# Redesigning a minibinder for an AraC family transcriptional regulator

The target was an AraC family transcriptional regulator from the Terrabacteria group.

Target sequence: MVNLVESFIFERLPEPDPNVGLVNDIASAIREDRTLIKVEDAVRQTGLHKRTLQRLFDRYVGVSPKWVIRRYRLHDAAERMEQGDPPDWLELSSELGYYDQSHFIRDFKSIVGTSPQNYIRNHE

Starting binder: MEKISKEELLKAIEIVLREIRKNRNVVPFFERVERLIKLFVKAKFSSPERRKVALEFLKVLLREAENSKSPLYIKMALLSILQFMRKSLNQ

Predicted starting complex, target first:
Amino acid sequence: MVNLVESFIFERLPEPDPNVGLVNDIASAIREDRTLIKVEDAVRQTGLHKRTLQRLFDRYVGVSPKWVIRRYRLHDAAERMEQGDPPDWLELSSELGYYDQSHFIRDFKSIVGTSPQNYIRNHE
Amino acid sequence: MEKISKEELLKAIEIVLREIRKNRNVVPFFERVERLIKLFVKAKFSSPERRKVALEFLKVLLREAENSKSPLYIKMALLSILQFMRKSLNQ
């Protein structure tokens, strides 16, 4: 969201850019809607063509919508992993929209540097 | 820090990424990651308007992590941002 003071100072420019608001609304929907697990869900919800959605996010934030979706879903997984009992990895990966458990494990490992199982064991 | 080369920025990102992976407590890294974000948006975007929007988006991600009670969530948020910046600078 653009700072209101900065918006006032730059009134001589075309403002506000409606695409800034749109990007923020879509990102908020991804964060808040755990059932939004793939780019096609965002396409359906917004009515924007997939390529338009990808270009919008690239231009305004520098990430893909897939990256945003995956990050929030992996963050949802982190909450589950820290609720006490180790999760059923197959069930968790499916709920988060991963093709299979191996894909989830690779994604987690690529970010954290170790497998979800090793993380839980070492985290105590 | 405004006059940092792409290679120096990539090296700084890699150092912080490795340190975060090694540490259980990653709260001390928020300020360092925010500084790297500011350098990244300046390096990536020539338009001040694009820089401001990108900076605000990435800072929202930091705020969400800062408000979390999940150490893994915080770690993943910081690592994800760093890895994104590294990948983006290498394109």

All structures and outcomes here were computed rather than measured, with each change judged from a model's prediction of the interface.

Round 1. L79G made predicted binding much weaker. In the binder's fourth helix, L79 had rested against target I111, and with glycine there the binder could not be placed reliably. Glycine removes the hydrophobic side chain and tends to loosen helices, and either effect could have mattered. The starting design remained the reference, the best design so far and the basis for the next round.

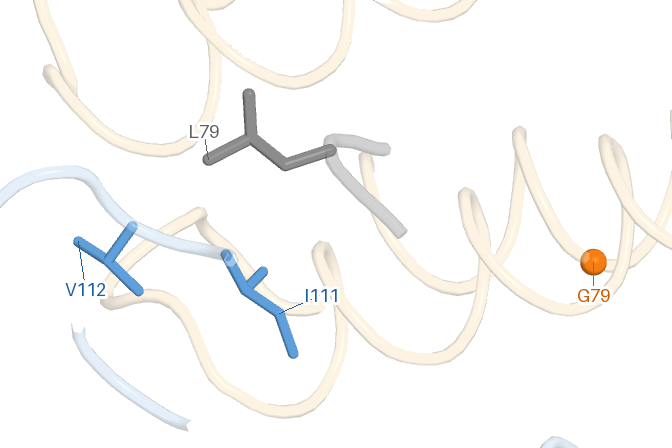
L79G overlaid on the earlier pose, with the old side chain in gray, the new residue in orange and target I111 and V112 in blue. The close-ups each come from a single predicted structure, whose polar contacts are dashed; only those that persist from model to model count as bonds in the text.

Round 2. The S80E/I81M variant was predicted to keep roughly the affinity of the reference. Binder S80 had touched target R71, while the longer glutamate also reached W67 and I111 and formed a salt bridge with R70. The new methionine only grazed target R71. These extra contacts brought no clear benefit, and neither substitution was kept.

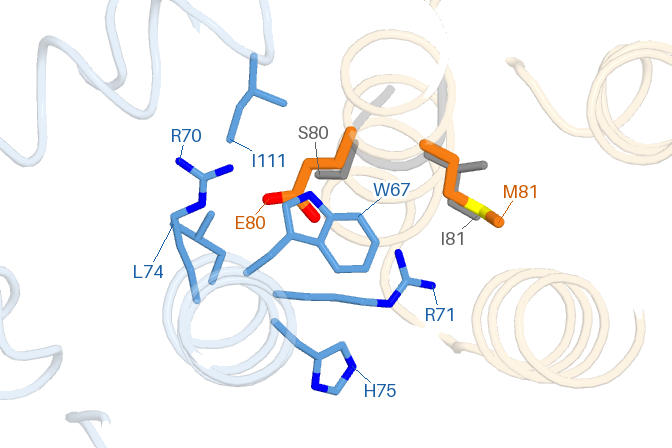
S80E/I81M with target W67, R70, R71 and I111.

Round 3. For I81L, the computed verdict on binding was neutral. Neither isoleucine nor leucine made lasting contact with the target from this spot on helix 4, so exchanging one similar hydrophobic side chain for another probably left the interface undisturbed. I81 stayed.

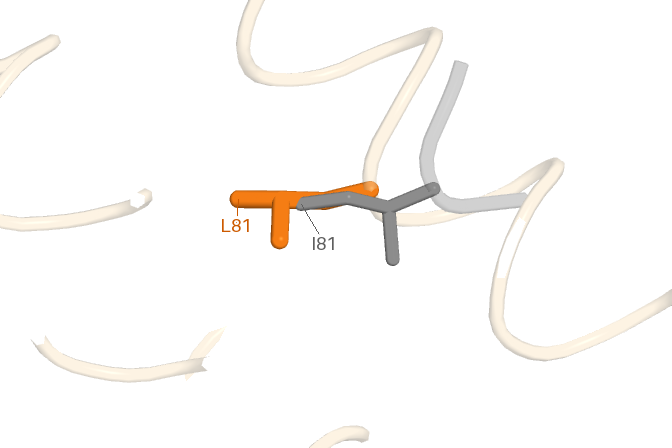
I81L, with no target residue near enough to be drawn.

Round 4. Set against the reference, E64Y was modelled as an equivalent binder. On helix 3, E64 had formed a salt bridge with target R31 and a hydrogen bond with target Y72. Tyrosine gave up both, but lay against R31 and hydrogen-bonded to it. This suggested that the position did not require a negative charge. The reference was unchanged.

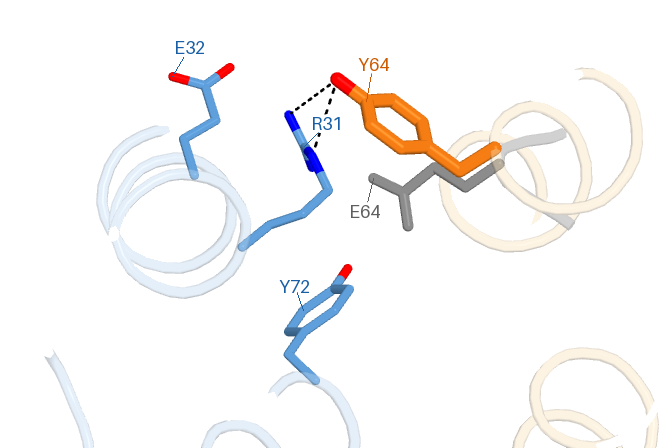
E64Y beside target R31, E32 and Y72.

Round 5. Following K52E/V60H/F84L, the binder was predicted to bind more strongly. Binder F84 had sat against target G62, V63 and W67, and the smaller leucine met V61, V63 and W67 on the same hydrophobic patch. Binder H60 only brushed target S28 and R31, and position 52 made no stable contact before or after. Leucine may have fitted the patch better, but its effect could not be separated from the others. All three entered the new reference.

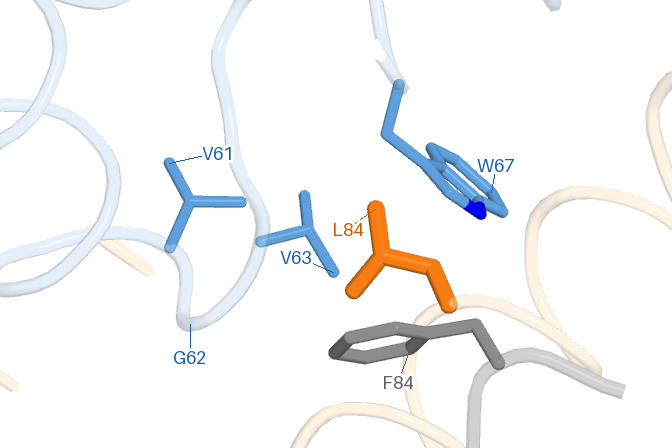
F84L against target V61, G62, V63 and W67.

Round 6. F45I/R50M/L72I made modelled binding far weaker and was discarded. Isoleucine at binder position 45 lost the phenylalanine's faint contacts with target R59, Y60 and V61. M50 kept target Y60 but lost R59, while I72 stayed on target A78, M81, E82 and Y119 but no longer reached F108. Any relief from removing a positive charge beside target R59 was apparently outweighed, though no single substitution could be blamed.

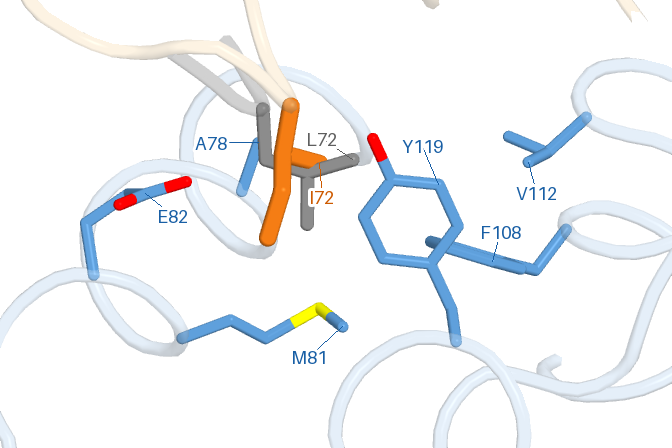
L72I among target A78, M81, E82, F108 and Y119.

Round 7. The R21L variant was predicted to lose much of its affinity. From helix 1, R21 had hydrogen-bonded to the backbone of target S110 and I111 and lain against V112 and G113. The variant gave no trustworthy binding pose. A branched hydrophobic side chain may have been a poor neighbor for those polar backbone groups, although this did not establish that the bonds themselves were essential. R21 was retained.

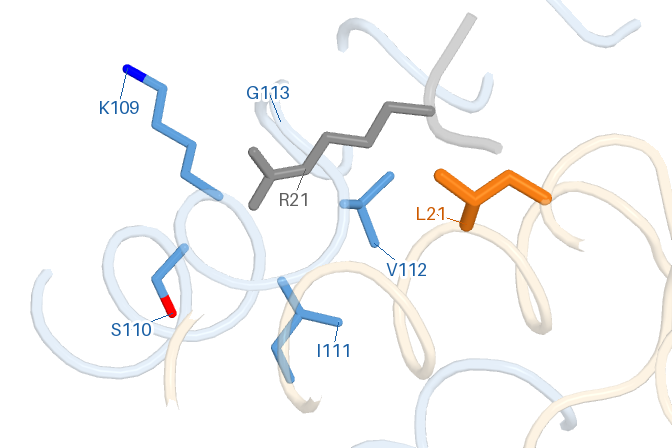
R21L overlaid on the earlier pose, beside target residues K109 through G113.

Round 8. For L79Y, the predicted verdict on binding was strongly unfavorable. Replacing the leucine that met target I111 again left the binder without a dependable placement. Since both glycine and a bulky aromatic ring had fared badly, the site seemed to need a hydrophobic side chain of about leucine's size. L79 stayed.

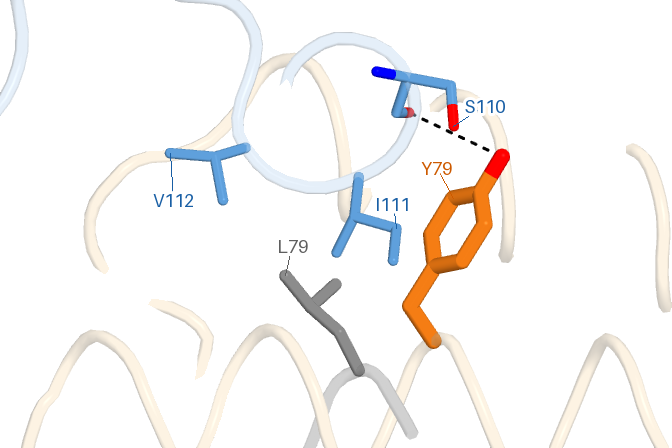
L79Y with target S110, I111 and V112.

Round 9. Compared with the reference, S88V was modelled as a much stronger binder and was carried forward. Both serine and valine touched target G62, but valine offers more nonpolar surface and may have covered that spot more snugly. Over on helix 3, binder E52 gained contact with target V20 and a hydrogen bond to the backbone of target D17, despite approaching its negative charge. The benefit may therefore have extended beyond the substituted site.

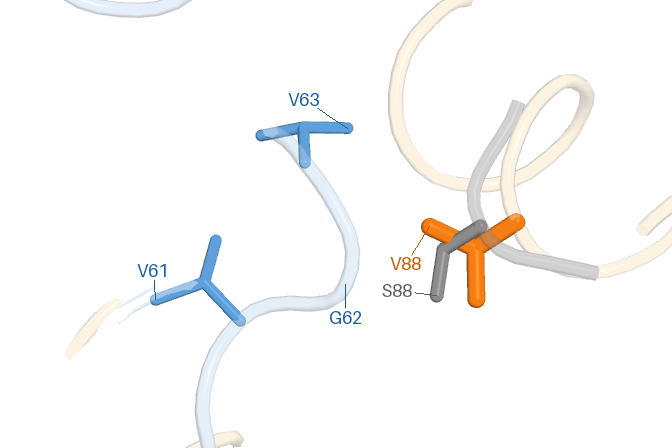
S88V beside target V61, G62 and V63.

Round 10. Following Y73R/Q83W/V88S, the binder was expected to bind far more weakly. Binder R73 gained salt bridges with target D76 and E79, but lost the hydrogen bond to R31 and approached the positively charged R34. Binder W83 lay against target W67 and I111 while giving up the glutamine's hydrogen bond to R71. V88S undid the previous round's gain and was a likely contributor, though the other two could also have hurt. None was kept.

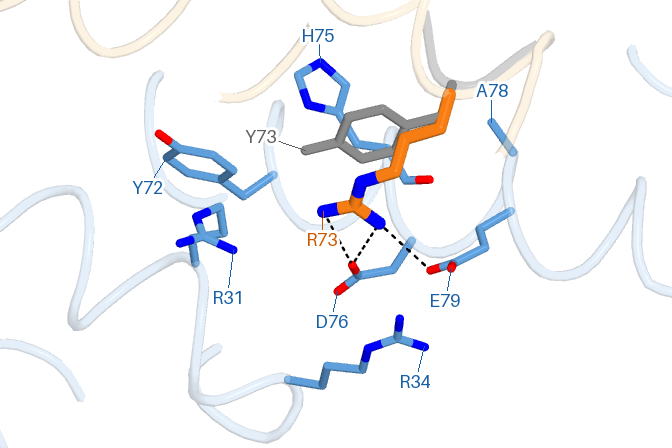
Y73R among target R31, R34, H75, D76 and E79.

Round 11. A54S/E64Q made predicted binding stronger, and the pair joined the reference. Binder A54 had only skimmed target Y60, whereas serine hydrogen-bonded to its backbone. Q64 preserved the glutamate's contacts with target R31 and Y72, including the hydrogen bond to Y72. The new serine bond was a plausible source of the gain, but neither substitution was tested alone.

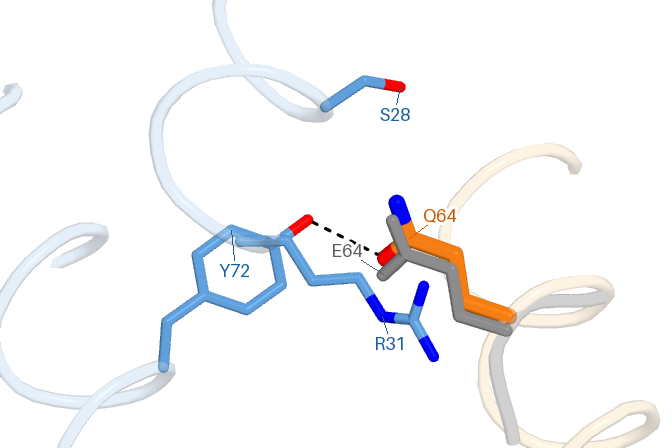
E64Q with target S28, R31 and Y72.

Round 12. The F45Y/R50Y/M76Q variant was predicted to lose a great deal of affinity and was dropped. No reliable complex emerged. In the reference, binder M76 had nestled among target L74, H75, A78, F108, I111 and V112, a largely hydrophobic pocket that would probably suit a polar glutamine poorly. The tyrosines replaced residues near target R59 and Y60 and could have contributed too.

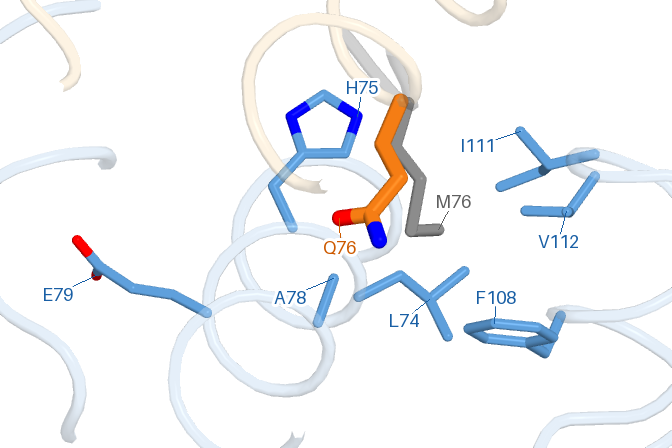
M76Q overlaid on the earlier pose, among target L74, H75, A78, F108, I111 and V112.

Round 13. For Y73Q, the modelled binding verdict was neutral. The binder's tyrosine had leaned on target H75 and hydrogen-bonded to R31, while glutamine instead bonded to the backbone of H75. One polar interaction may have compensated for the lost contacts, suggesting that the aromatic ring was dispensable. With no clear gain, Y73 stayed.

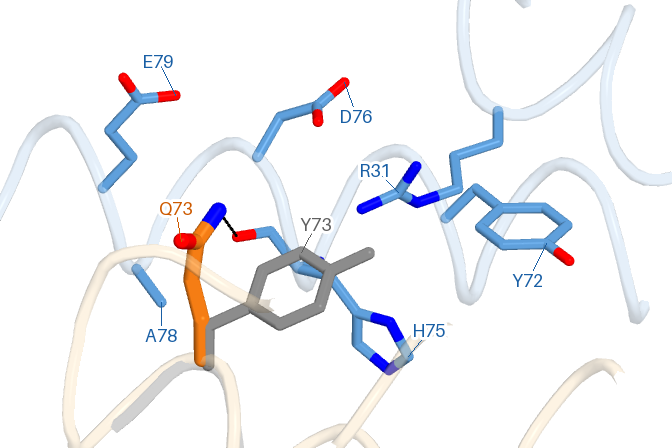
Y73Q near target R31, Y72 and H75.

Round 14. Set against the reference, F57L/H60W was a far weaker binder in the prediction. Binder F57 had covered target V23, A27 and V61, and H60 had hydrogen-bonded to target S28 and the backbone of N24. In the variant those contacts vanished and the binder shifted, with both new side chains meeting target Y72 and the tryptophan also touching R31. Either substitution could have unseated helix 3, and both were discarded.

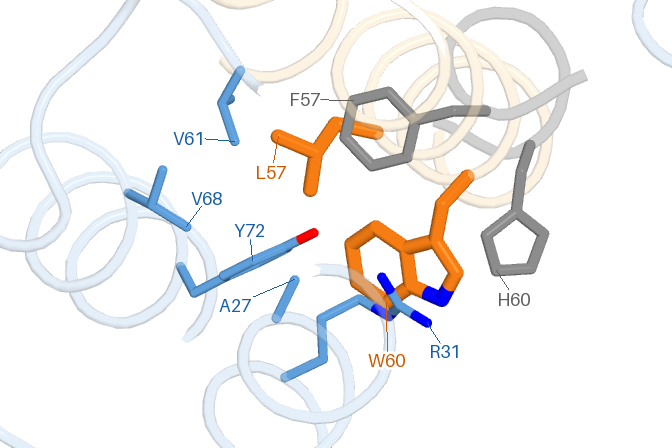
F57L/H60W with the old binder overlaid on the new pose, near target A27, R31, V61 and Y72.

Round 15. Following L72Y, the binder was predicted to bind about as strongly as before. Tyrosine preserved the leucine's contacts with target A78, M81, E82 and Y119, and traded F108 for H123. Nearby, binder K75 gained contact with target Y119 and a hydrogen bond to H123. The site could apparently accommodate a larger residue, even without the F108 contact, but the reference kept L72.

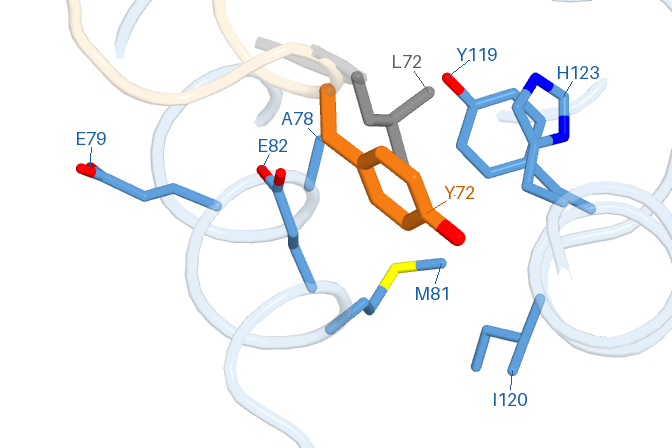
L72Y among target A78, M81, E82, Y119 and H123.

Round 16. E52V/V88L made computed binding weaker and was not kept. Valine at binder position 52 lost the hydrogen bond to the backbone of target D17 and scarcely reached V20. L88 still touched target G62, but the binder moved, and its E49 lost a hydrogen bond to target Y60. The missing glutamate contacts, the longer side chain at 88, or both could have caused the shift.

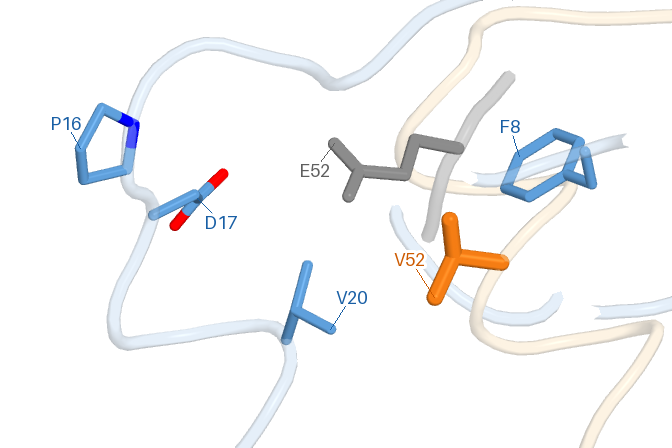
E52V near target F8, P16, D17 and V20.

Round 17. The R50K/E52H/L84F variant was expected to lose affinity. Binder K50 lay along target R59 through G62, H52 touched target L13 and V20 without the bond to D17, and F84 added target V61 to the leucine's contacts. Meanwhile, binder E49 lost its salt bridge with target R59 and its hydrogen bond to Y60. Added packing may not have repaid these polar losses, though the individual effects were unresolved. The reference stood.

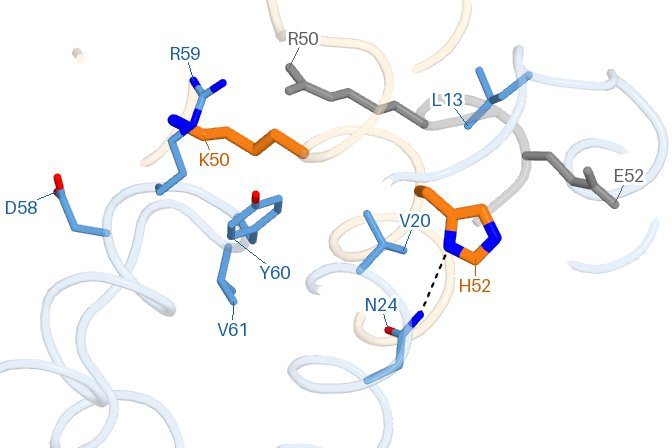
R50K/E52H with the old binder overlaid on the new pose, near target L13, V20, R59, Y60 and V61.

Round 18. For L72F/K75M, the predicted binding verdict was strongly unfavorable, and the pair was dropped. Binder F72 kept most of the leucine's contacts, exchanging target F108 for V112. M75 rested on target Y119, where lysine had lightly touched Y119 and H123. These modest differences did not explain so large a loss, especially as tyrosine had been tolerated at position 72.

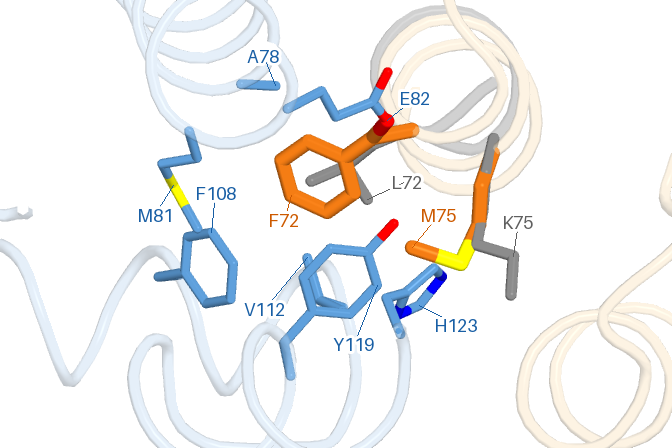
L72F/K75M among target M81, E82, F108, V112, Y119 and H123.

Round 19. Compared with the reference, R21S was modelled as an equivalent binder. Serine lost the arginine's hydrogen bonds to the backbone of target S110 and I111 and only grazed V112. Those bonds thus appeared dispensable, and the trouble with R21L more likely came from leucine's shape or hydrophobicity. The reference kept R21.

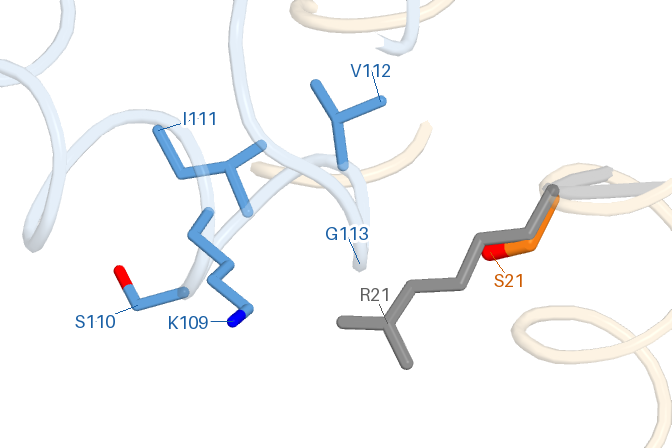
R21S beside target residues K109 through G113.

The best design overall was the reference established in round 11. It carried K52E/A54S/V60H/E64Q/F84L/S88V and was predicted to bind much more strongly than the starting binder.

Final binder: MEKISKEELLKAIEIVLREIRKNRNVVPFFERVERLIKLFVKAKFSSPERREVSLEFLKHLLRQAENSKSPLYIKMALLSILQLMRKVLNQ

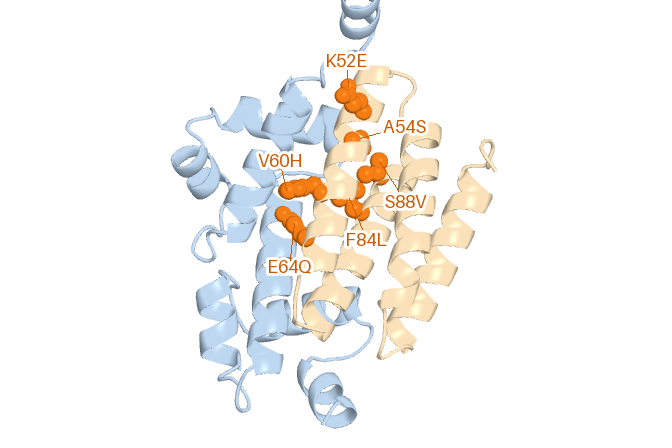
The final complex, with the target in pale blue, the binder in pale orange and side chains that differ from the start as orange spheres.

Against this target, the predictions favored a row of well-fitted hydrophobic side chains on binder helix 4: L72 against target A78, M81 and Y119, M76 in the pocket around target L74 and F108, L79 on target I111, L84 on target V63 and W67, and V88 on target G62. The clearest evidence, from single substitutions, was for leucine over glycine or tyrosine at 79 and valine over serine at 88.

On helix 3, the favored design combined binder V53 and F57, over the hydrophobic surface around target V23, with polar side chains that made hydrogen bonds. Binder E52, S54 and H60 reached the target backbone at D17, Y60 and N24 respectively, and binder Q64 bonded to target Y72. The support for these choices came from contacts and grouped substitutions, so it was less certain. There was some freedom elsewhere, as the binder tolerated serine at 21, tyrosine at 64 or 72, glutamine at 73 and leucine at 81.

The predictions argued against leucine at binder position 21 and against removing or enlarging the side chain at 79. More tentatively, they discouraged a polar residue at 76, replacing F57 and H60 together, pairing F72 with M75, and giving up E52. They favored preserving the hydrophobic fit and its surrounding hydrogen bonds over simply adding salt bridges or bulk.